# Nanobody substitutions at an interface with a Paracoccus monooxygenase

The target is the antibiotic biosynthesis monooxygenase from Paracoccus.

Target sequence: MLPSFMLQGIPVSRDTGMPITVFRSRVHEETRQAYVETGKKMAEIGSRMPGFVLIKTFRADDGEQVTIVEFTSDEHQQAWANHPEHLEARKHGRETWFDEYDISVCEVIRRDKKP

Starting nanobody (VHH), numbered sequentially along the chain: QVQLQESGGGLVQPGGSLRLSCAASGRTPNYYYEGWFRQAPGKGREFVASIKLDDGSTDYTDSVKGRFTISRDNAKNTMYLQMNNLKPEDTATYYCARIDVNDGDTQFGFRPHWGQGTQVTVSS

Predicted starting complex, target first:
Amino acid sequence: MLPSFMLQGIPVSRDTGMPITVFRSRVHEETRQAYVETGKKMAEIGSRMPGFVLIKTFRADDGEQVTIVEFTSDEHQQAWANHPEHLEARKHGRETWFDEYDISVCEVIRRDKKP
Amino acid sequence: QVQLQESGGGLVQPGGSLRLSCAASGRTPNYYYEGWFRQAPGKGREFVASIKLDDGSTDYTDSVKGRFTISRDNAKNTMYLQMNNLKPEDTATYYCARIDVNDGDTQFGFRPHWGQGTQVTVSS
Repeated sequence: MLPSFMLQGIPVSRDTGMPITVFRSRVHEETRQAYVETGKKMAEIGSRMPGFVLIKTFRADDGEQVTIVEFTSDEHQQAWANHPEHLEARKHGRETWFDEYDISVCEVIRRDKKP
Repeated sequence: QVQLQESGGGLVQPGGSLRLSCAASGRTPNYYYEGWFRQAPGKGREFVASIKLDDGSTDYTDSVKGRFTISRDNAKNTMYLQMNNLKPEDTATYYCARIDVNDGDTQFGFRPHWGQGTQVTVSS
């Protein structure tokens, strides 16, 4: 029994096969404040869901944004993706906030971490 | 780095009460949430309660509403969970967490920091 468990309730061992979502986008600037406010609300909801590891958004100098979302399993990631409030926010974003976007749900093939 | 230490767990009969404490030390970020999570053997960790640093607003999972109260003593940098009318299904290891929020011009993110856990056992 080598548990994938229990460093403080988050599975940390055996990161291969775990999902990472990479959300690339460009935000329509007039809508940025609404996007940021809603994004914080969605991240807060996600942070309370099973398997949550992190959500982090970066903005590059050329205006591209990348949001990284990590959950411990595909089941947990799908529960997040399908949360009713998150689904509504995603629909609104596709319709109004984003000039473009590209979402990939990836499987970790190999990982090297410094804690 | 924030360091979190739970205390106050124990064995109690159904209908009883316990008060958990989570003492925090170390660096405090500009903005964070604190909360309690629990994990029963063979089950996933579940959210129990949270309290926001900025306005003190609280949230609870449905199964504990009306029985559990989260609170914070800012002077002591300590969070509490008052658990009343305890039931066997409340048996779990309880973890406190601080969810650091990094909110800057070029990034924002949420990252949990966990305590060591304290056992609560409600036996009939």

All structures and binding changes described here are the predictions of a computational model, and none has been measured.

## The CDR3 loop and its neighbours

Round 1 makes the substitution I99V in the binder's CDR3, and predicted binding is essentially unchanged. Neither isoleucine nor the slightly smaller valine keeps a consistent contact with the target. The starting design remains the parent, the best design so far, on which each round builds.

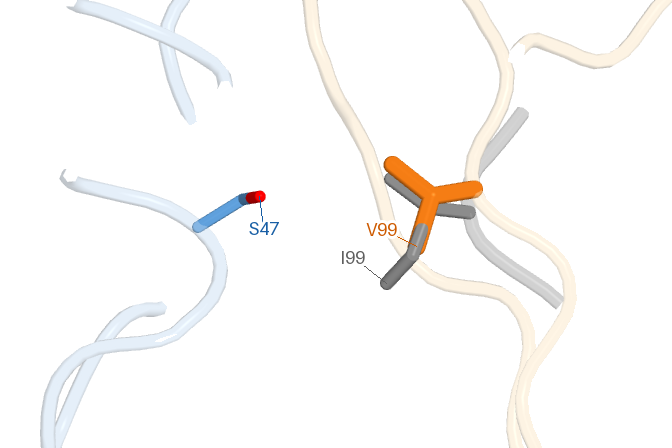
I99V near target S47, with the old side chain in gray, the new one in orange and target residues in blue. Only one of the repeated predictions is pictured each time, with dashes for its possible hydrogen bonds; only those that persist from model to model count as bonds in the text.

Round 2 pairs Y33E in CDR1 with Q107L in CDR3, and is predicted to weaken binding. In the parent, Y33 lies against target E44, while Q107 only brushes target K56, T57 and F58. The variant cannot be placed reliably on the target. A glutamate beside E44 could be repelled, although the two substitutions cannot be judged separately. Both are dropped.

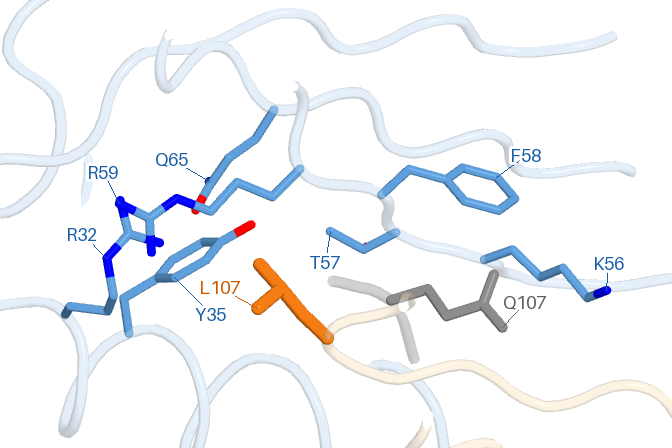
Q107L with target R32, Y35 and K56 to R59.

Round 3 combines N102Y, G109L and R111G, all in CDR3, and scores below the parent. Y102 loses the asparagine's faint contact with target K56, L109 merely grazes the surface, and G111 forms a backbone hydrogen bond with target I55. The binder shifts, so that its F110 leaves target A43 and E44 for K56, and its F108 leaves target K40. Drawing these rings away from the target's helix may cost more than the new contacts return, and the parent is kept.

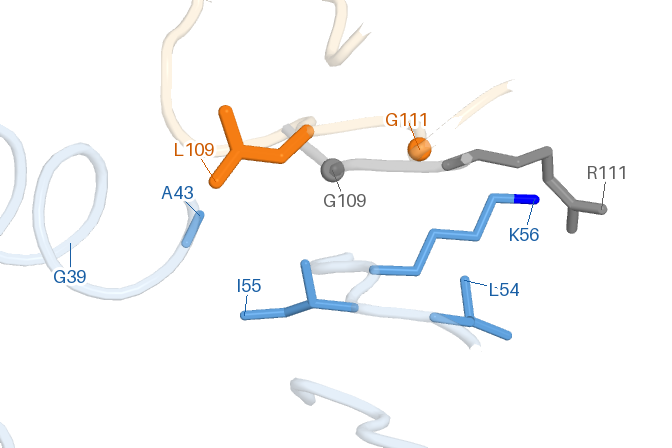
G109L and R111G with target G39, A43, L54, I55 and K56.

In round 4, F108Y with G109L is predicted to strengthen binding. Y108 keeps the phenylalanine's packing against target G39, K40 and T57 and its backbone hydrogen bond with T57. It also reaches target V36 and forms a hydrogen bond to the backbone of G39, as its added hydroxyl allows. L109 rests on target K56, whose long aliphatic stem suits a leucine and which glycine scarcely reached. Binder T106 also gains packing against target R59. Either substitution could account for the gain, and both pass into the new parent.

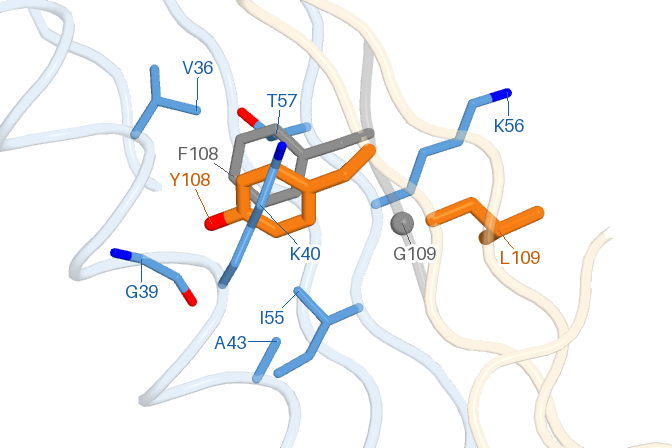
F108Y and G109L with target V36, G39, K40, A43 and I55 to T57.

Round 5 introduces P112D, and the predicted effect is strongly negative. The proline, late in CDR3, sits against the ring of target F52, whereas the aspartate variant has no dependable binding pose. A charge is a poor partner for an aromatic face, and the loop probably also misses the rigidity of proline. P112 stays.

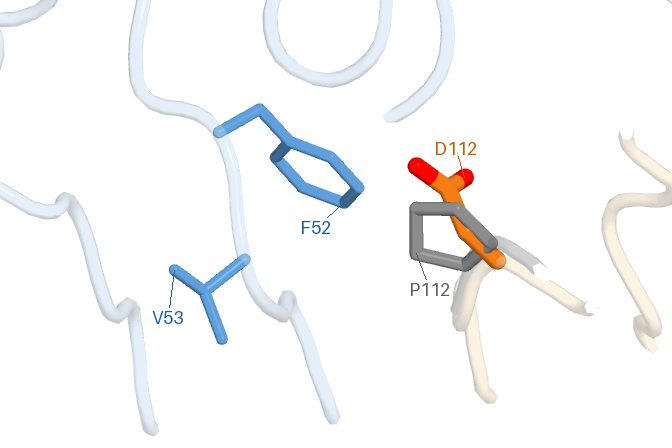
P112D beside target F52 and V53.

## Contacts around the helix and the edges of the site

Round 6 brings together Y32E in CDR1 and D59Y in CDR2, which are expected to reduce affinity sharply. Binder Y32 packs against target E44 and hydrogen-bonds to it, but the like-charged glutamate holds no contact. Binder Y59 still lies against target R48, though without the aspartate's salt bridge. Binder Y33 trades its hydrogen bond with target S47 for contacts with E44, and Y108 picks up target A43. Both substitutions worsen the charge match with the helix, a plausible reason for the result, and neither is kept.

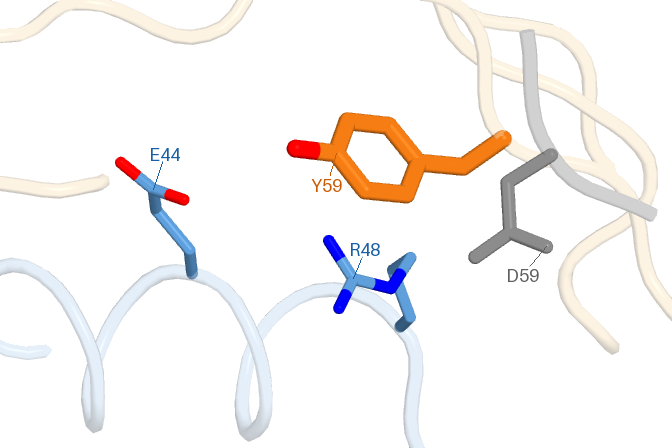
D59Y with target E44 and R48.

Round 7 tests T106Y and R111F in CDR3, and the variant scores far below the parent. T106 lies against target R32 and R59 and makes a backbone hydrogen bond to target Q65. Of these contacts, tyrosine retains only R32. F111 packs against target L54, which arginine hardly touched. The ring at 106 may be too bulky for its polar surroundings, but the pairing leaves this uncertain. The parent stands.

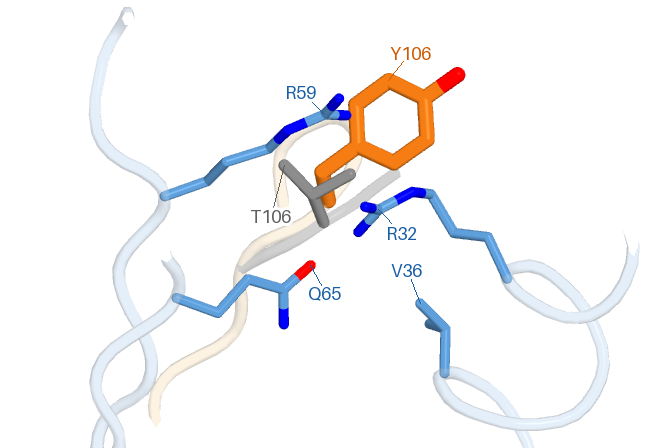
T106Y with target R32, V36, R59 and Q65.

With Y32V, L109P and P112G, round 8 is predicted to bind far more weakly. The replaced binder residues contact target E44, K56 and F52 respectively, and no reliable pose emerges without them. Proline at 109 could distort the stretch of CDR3 that pairs with the target's strand, while glycine at 112 offers neither packing nor stiffness. All three are discarded.

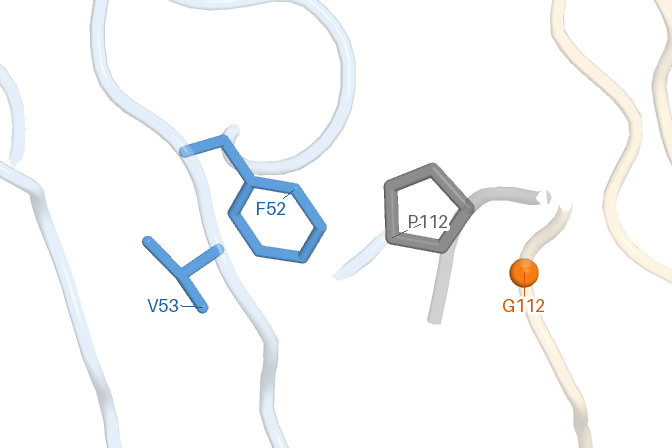
P112G near target F52 and V53, with the variant laid onto the parent's pose.

Round 9 makes Y33Q alone, and the predicted effect is negative. In this parent, Y33 hydrogen-bonds to both the side chain and the backbone of target S47. Glutamine only skims target E44, and the neighbouring binder Y32 loses its own hold on that residue. Polarity alone therefore seems insufficient at position 33, where the reach and rigidity of tyrosine may matter. Y33 is retained.

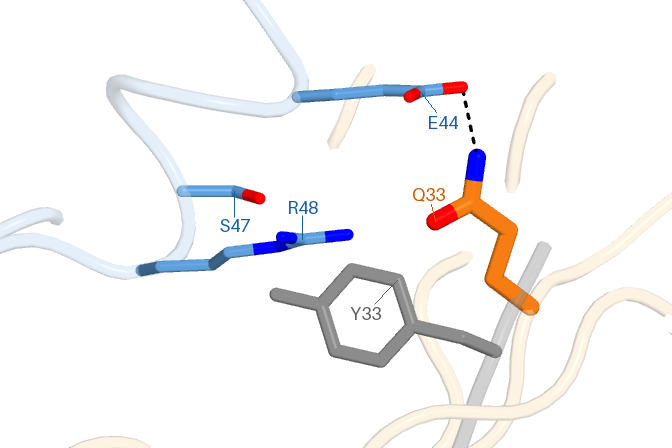
Y33Q with target E44, S47 and R48.

Round 10 joins S50G in CDR2 to D105V and P112T in CDR3, and is expected to reduce affinity greatly. G50 gives up a marginal contact with target R48, and V105 stays as loosely associated with target V36 as the aspartate was. T112 still packs against target F52 and adds a backbone hydrogen bond with V53, while binder I99 and Y108 also gain contacts. However, the salt bridge from binder D59 to target R48 disappears, as does a hydrogen bond from binder Y33 to target S47. These losses may outweigh the gains, and the variant is set aside.

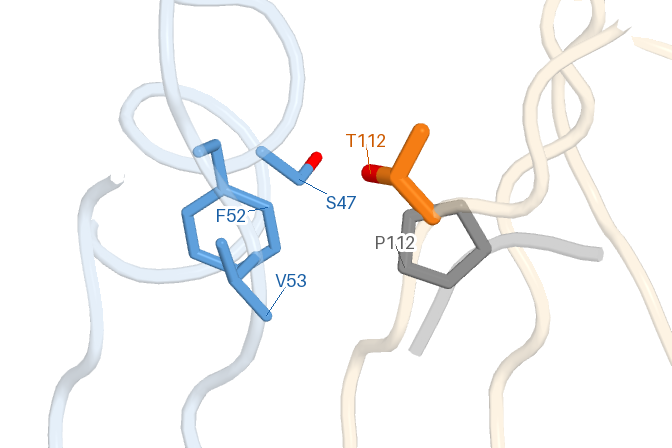
P112T with target S47, F52 and V53.

## The groove between helix and strand

In round 11, F110L is predicted to weaken binding. F110 spans target A43 and E44 on the helix and F52 in the following loop, while its backbone hydrogen-bonds to I55 on the strand. Leucine preserves the backbone bond but packs only against A43, and the salt bridge from binder D103 to target K40 is lost. In this parent, the smaller side chain appears to fill the groove less well, so phenylalanine remains.

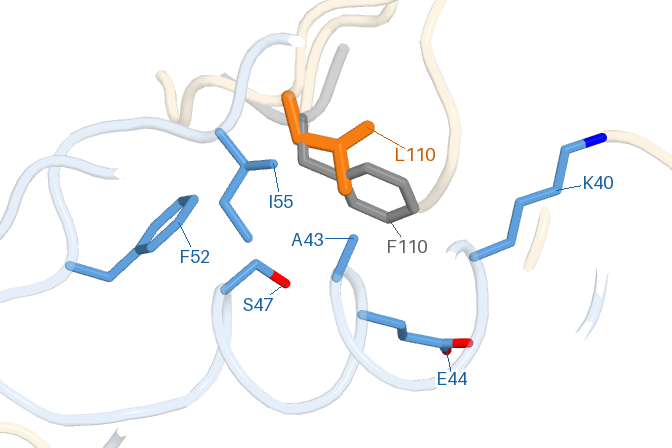
F110L with target K40, A43, E44, S47, F52 and I55.

Round 12 combines Y33L, Y108W and F110M, and scores well below the parent. The model finds no convincing arrangement for the complex. Leucine cannot make the hydrogen bonds of Y33 to target S47, tryptophan may crowd the space by target G39, and methionine replaces a rigid ring with a flexible chain. Their individual costs are unknown, and none is carried forward.

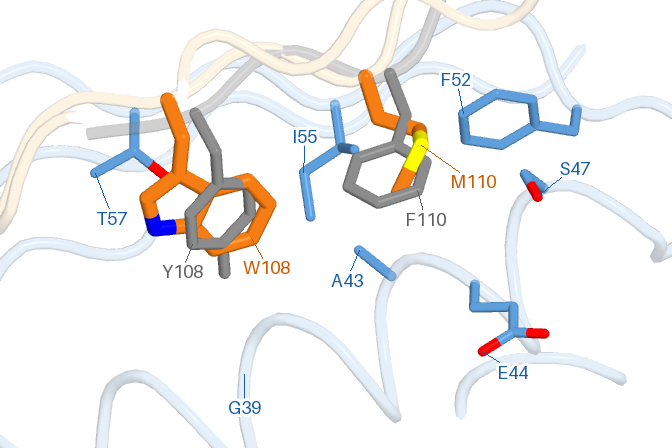
Y108W and F110M with target G39, A43, E44, S47, F52, I55 and T57.

For F110I in round 13, the predicted effect is large and negative. Locally the fit looks reasonable, since isoleucine packs against target A43, F52 and I55 and keeps the backbone bond, although it leaves E44. Elsewhere, binder Y32 loses its hydrogen bond to target E44, T106 its packing with target R59, and Y108 its hydrogen bond to target G39. Branching close to the backbone may alter how the whole loop sits. The parent is unchanged.

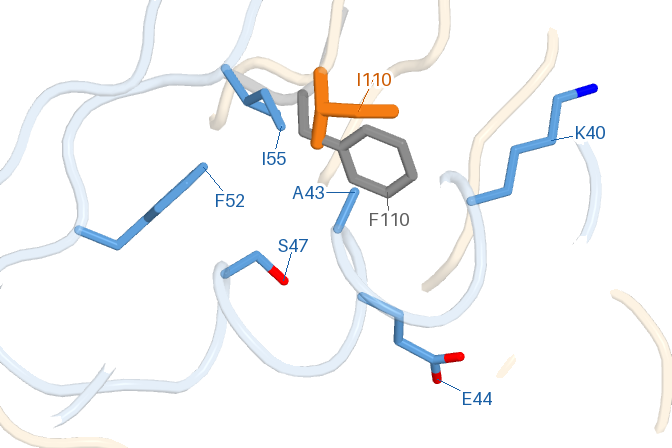
F110I with target K40, A43, E44, S47, F52 and I55.

Round 14 makes Y32L in CDR1, and the variant scores about level with the parent. Leucine still packs against target E44 but cannot hydrogen-bond to it, which suggests that this bond contributes little. With no clear advantage, the substitution is not adopted here.

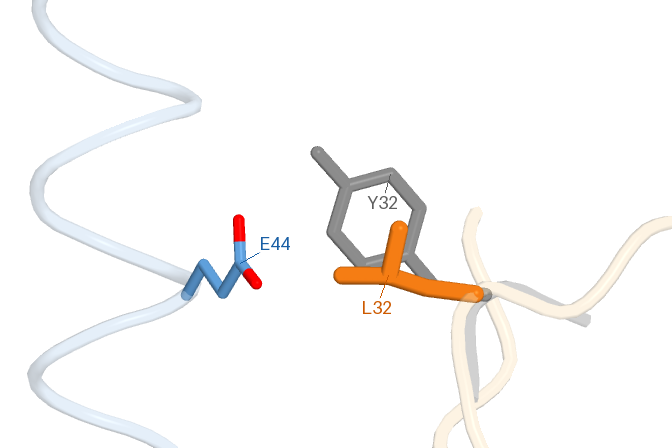
Y32L beside target E44.

Round 15 pairs D105P with F110I and is predicted to bind much more weakly. P105 lightly touches target R59 instead of V36, and I110 packs against target A43 and F52. Binder T106 exchanges its packing with R59 for a backbone hydrogen bond, while Y108 loses both packing and hydrogen bonding at target G39. The result resembles that of F110I alone, so proline evidently offers no rescue, and both are dropped.

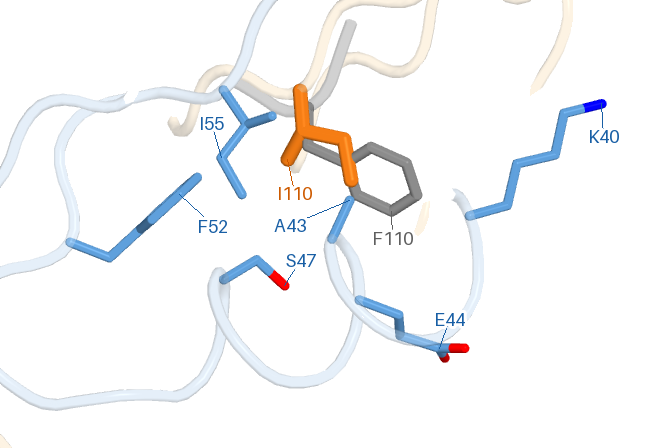
F110I, in the variant that also carries D105P, with target K40, A43, E44, S47, F52 and I55.

## The arginine patch and the groove

Round 16 introduces T106D, which is expected to enhance affinity. Aspartate forms salt bridges with target R32 and R59, where threonine only packed, and it keeps the packing against R59 and the backbone hydrogen bond to target Q65. Binder Y32 loses its contacts with target E44, apparently at little cost. A small acidic residue complements this basic patch, and because the substitution stands alone, the gain can be assigned to it. This variant becomes the parent.

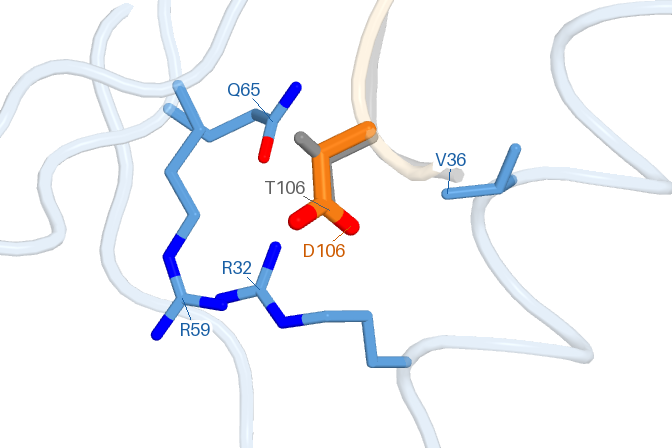
T106D with target R32, V36, R59 and Q65.

In round 17, Y32L with F110S is predicted to weaken binding substantially. L32 packs against target E44, whereas the tyrosine in this parent only brushes target K40. S110 keeps the backbone bond to target I55 but loses all the packing of the ring. Binder D106 also loses its bond to target Q65, and Y108 its packing with target G39. Since Y32L was neutral earlier, the likelier cause is a small polar serine leaving the groove unfilled. The pair is rejected.

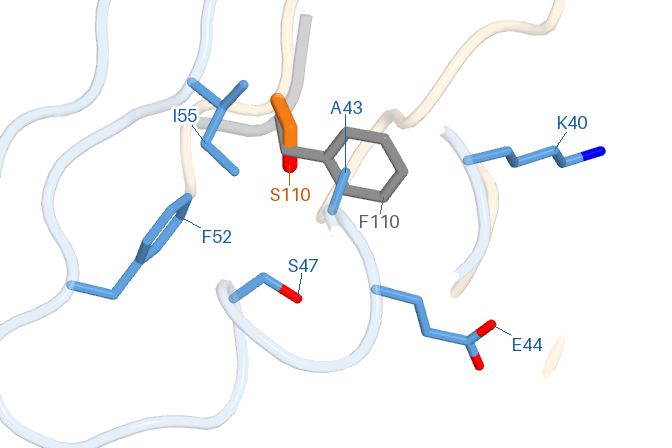
F110S with target K40, A43, E44, S47, F52 and I55.

Round 18 combines Y33A, K52R and D106E, and scores far below the parent. Binder R52, in CDR2, preserves the lysine's salt bridge with target E44. E106 preserves those with target R32 and R59, though it no longer packs against R59. A33 loses the tyrosine's contacts with target E44 and S47, and binder Y108 slips from target G39. New contacts from binder Y32 to E44 and binder S50 to target R48 do not compensate. Removing Y33 is a plausible cause, consistent with round 9, but it is not isolated here. The parent is kept.

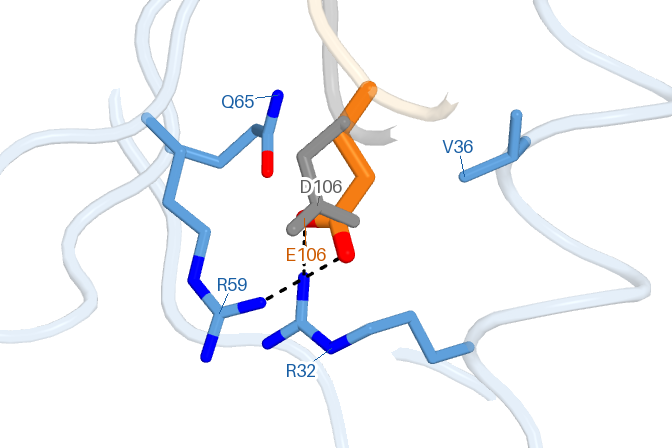
D106E with target R32, V36, R59 and Q65.

Round 19 makes Y32L, D100E and F110L, and the variant is predicted to bind more tightly. L32 packs against target E44, while position 100 in CDR3 has no stable target contact as either acid. L110 gives up target E44 and F52 but packs against A43 and I55 and retains the backbone bond. Binder D106 swaps its hydrogen bond to target Q65 for backbone pairing with R59, and Y108 loses its contacts with target G39. These contacts do not clearly explain the gain. On the earlier parent, F110L alone was unfavorable and Y32L neutral, so the benefit may depend on the combination, on D106, or on an indirect effect of E100. All three substitutions are carried forward.

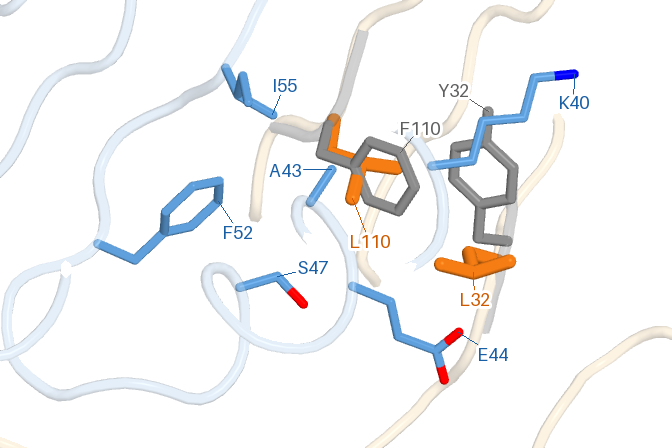
F110L and Y32L with target K40, A43, E44, S47, F52 and I55.

## The resulting design and what the target favors

The round 19 variant is the best overall. It carries Y32L, D100E, T106D, F108Y, G109L and F110L, has a confidently modelled interface, and is predicted to bind far more tightly than the starting nanobody.

Final sequence: QVQLQESGGGLVQPGGSLRLSCAASGRTPNYLYEGWFRQAPGKGREFVASIKLDDGSTDYTDSVKGRFTISRDNAKNTMYLQMNNLKPEDTATYYCARIEVNDGDDQYLLRPHWGQGTQVTVSS

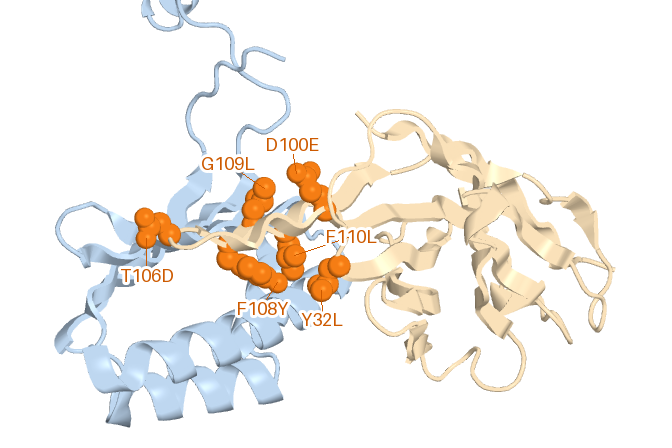
The final complex, with the target in pale blue, the binder in pale orange and the side chains that differ from the start as orange spheres.

The predictions favor a CDR3 that runs along the target's strand, with the backbone of binder positions 106, 108 and 110 bonded to target R59, T57 and I55. Its side chains match the adjacent surface: aspartate at 106 for the arginine patch, glutamine at 107 for K56 and F58, tyrosine at 108 against K40, leucine at 109 on K56, and proline at 112 against F52 and V53. Position 110 calls for a sizeable hydrophobe by target A43, either phenylalanine or, in the final combination, leucine.

Along the helix, the favored designs pair opposite charges: binder D103 with target K40, binder K52 with target E44, and binder D59 with target R48, against which the binder's framework residues F37 and F47 also pack. Tyrosine at binder position 33 supplies hydrogen bonds to target S47, while position 32 accepts either tyrosine or leucine.

The predictions argue most directly against isoleucine at 110, aspartate at 112 and glutamine at 33. Combined substitutions suggest also avoiding acids near target E44, serine at 110, bulk at 106, proline at 109, any other replacement of Y33 or P112, and the loss of the salt bridge to target R48.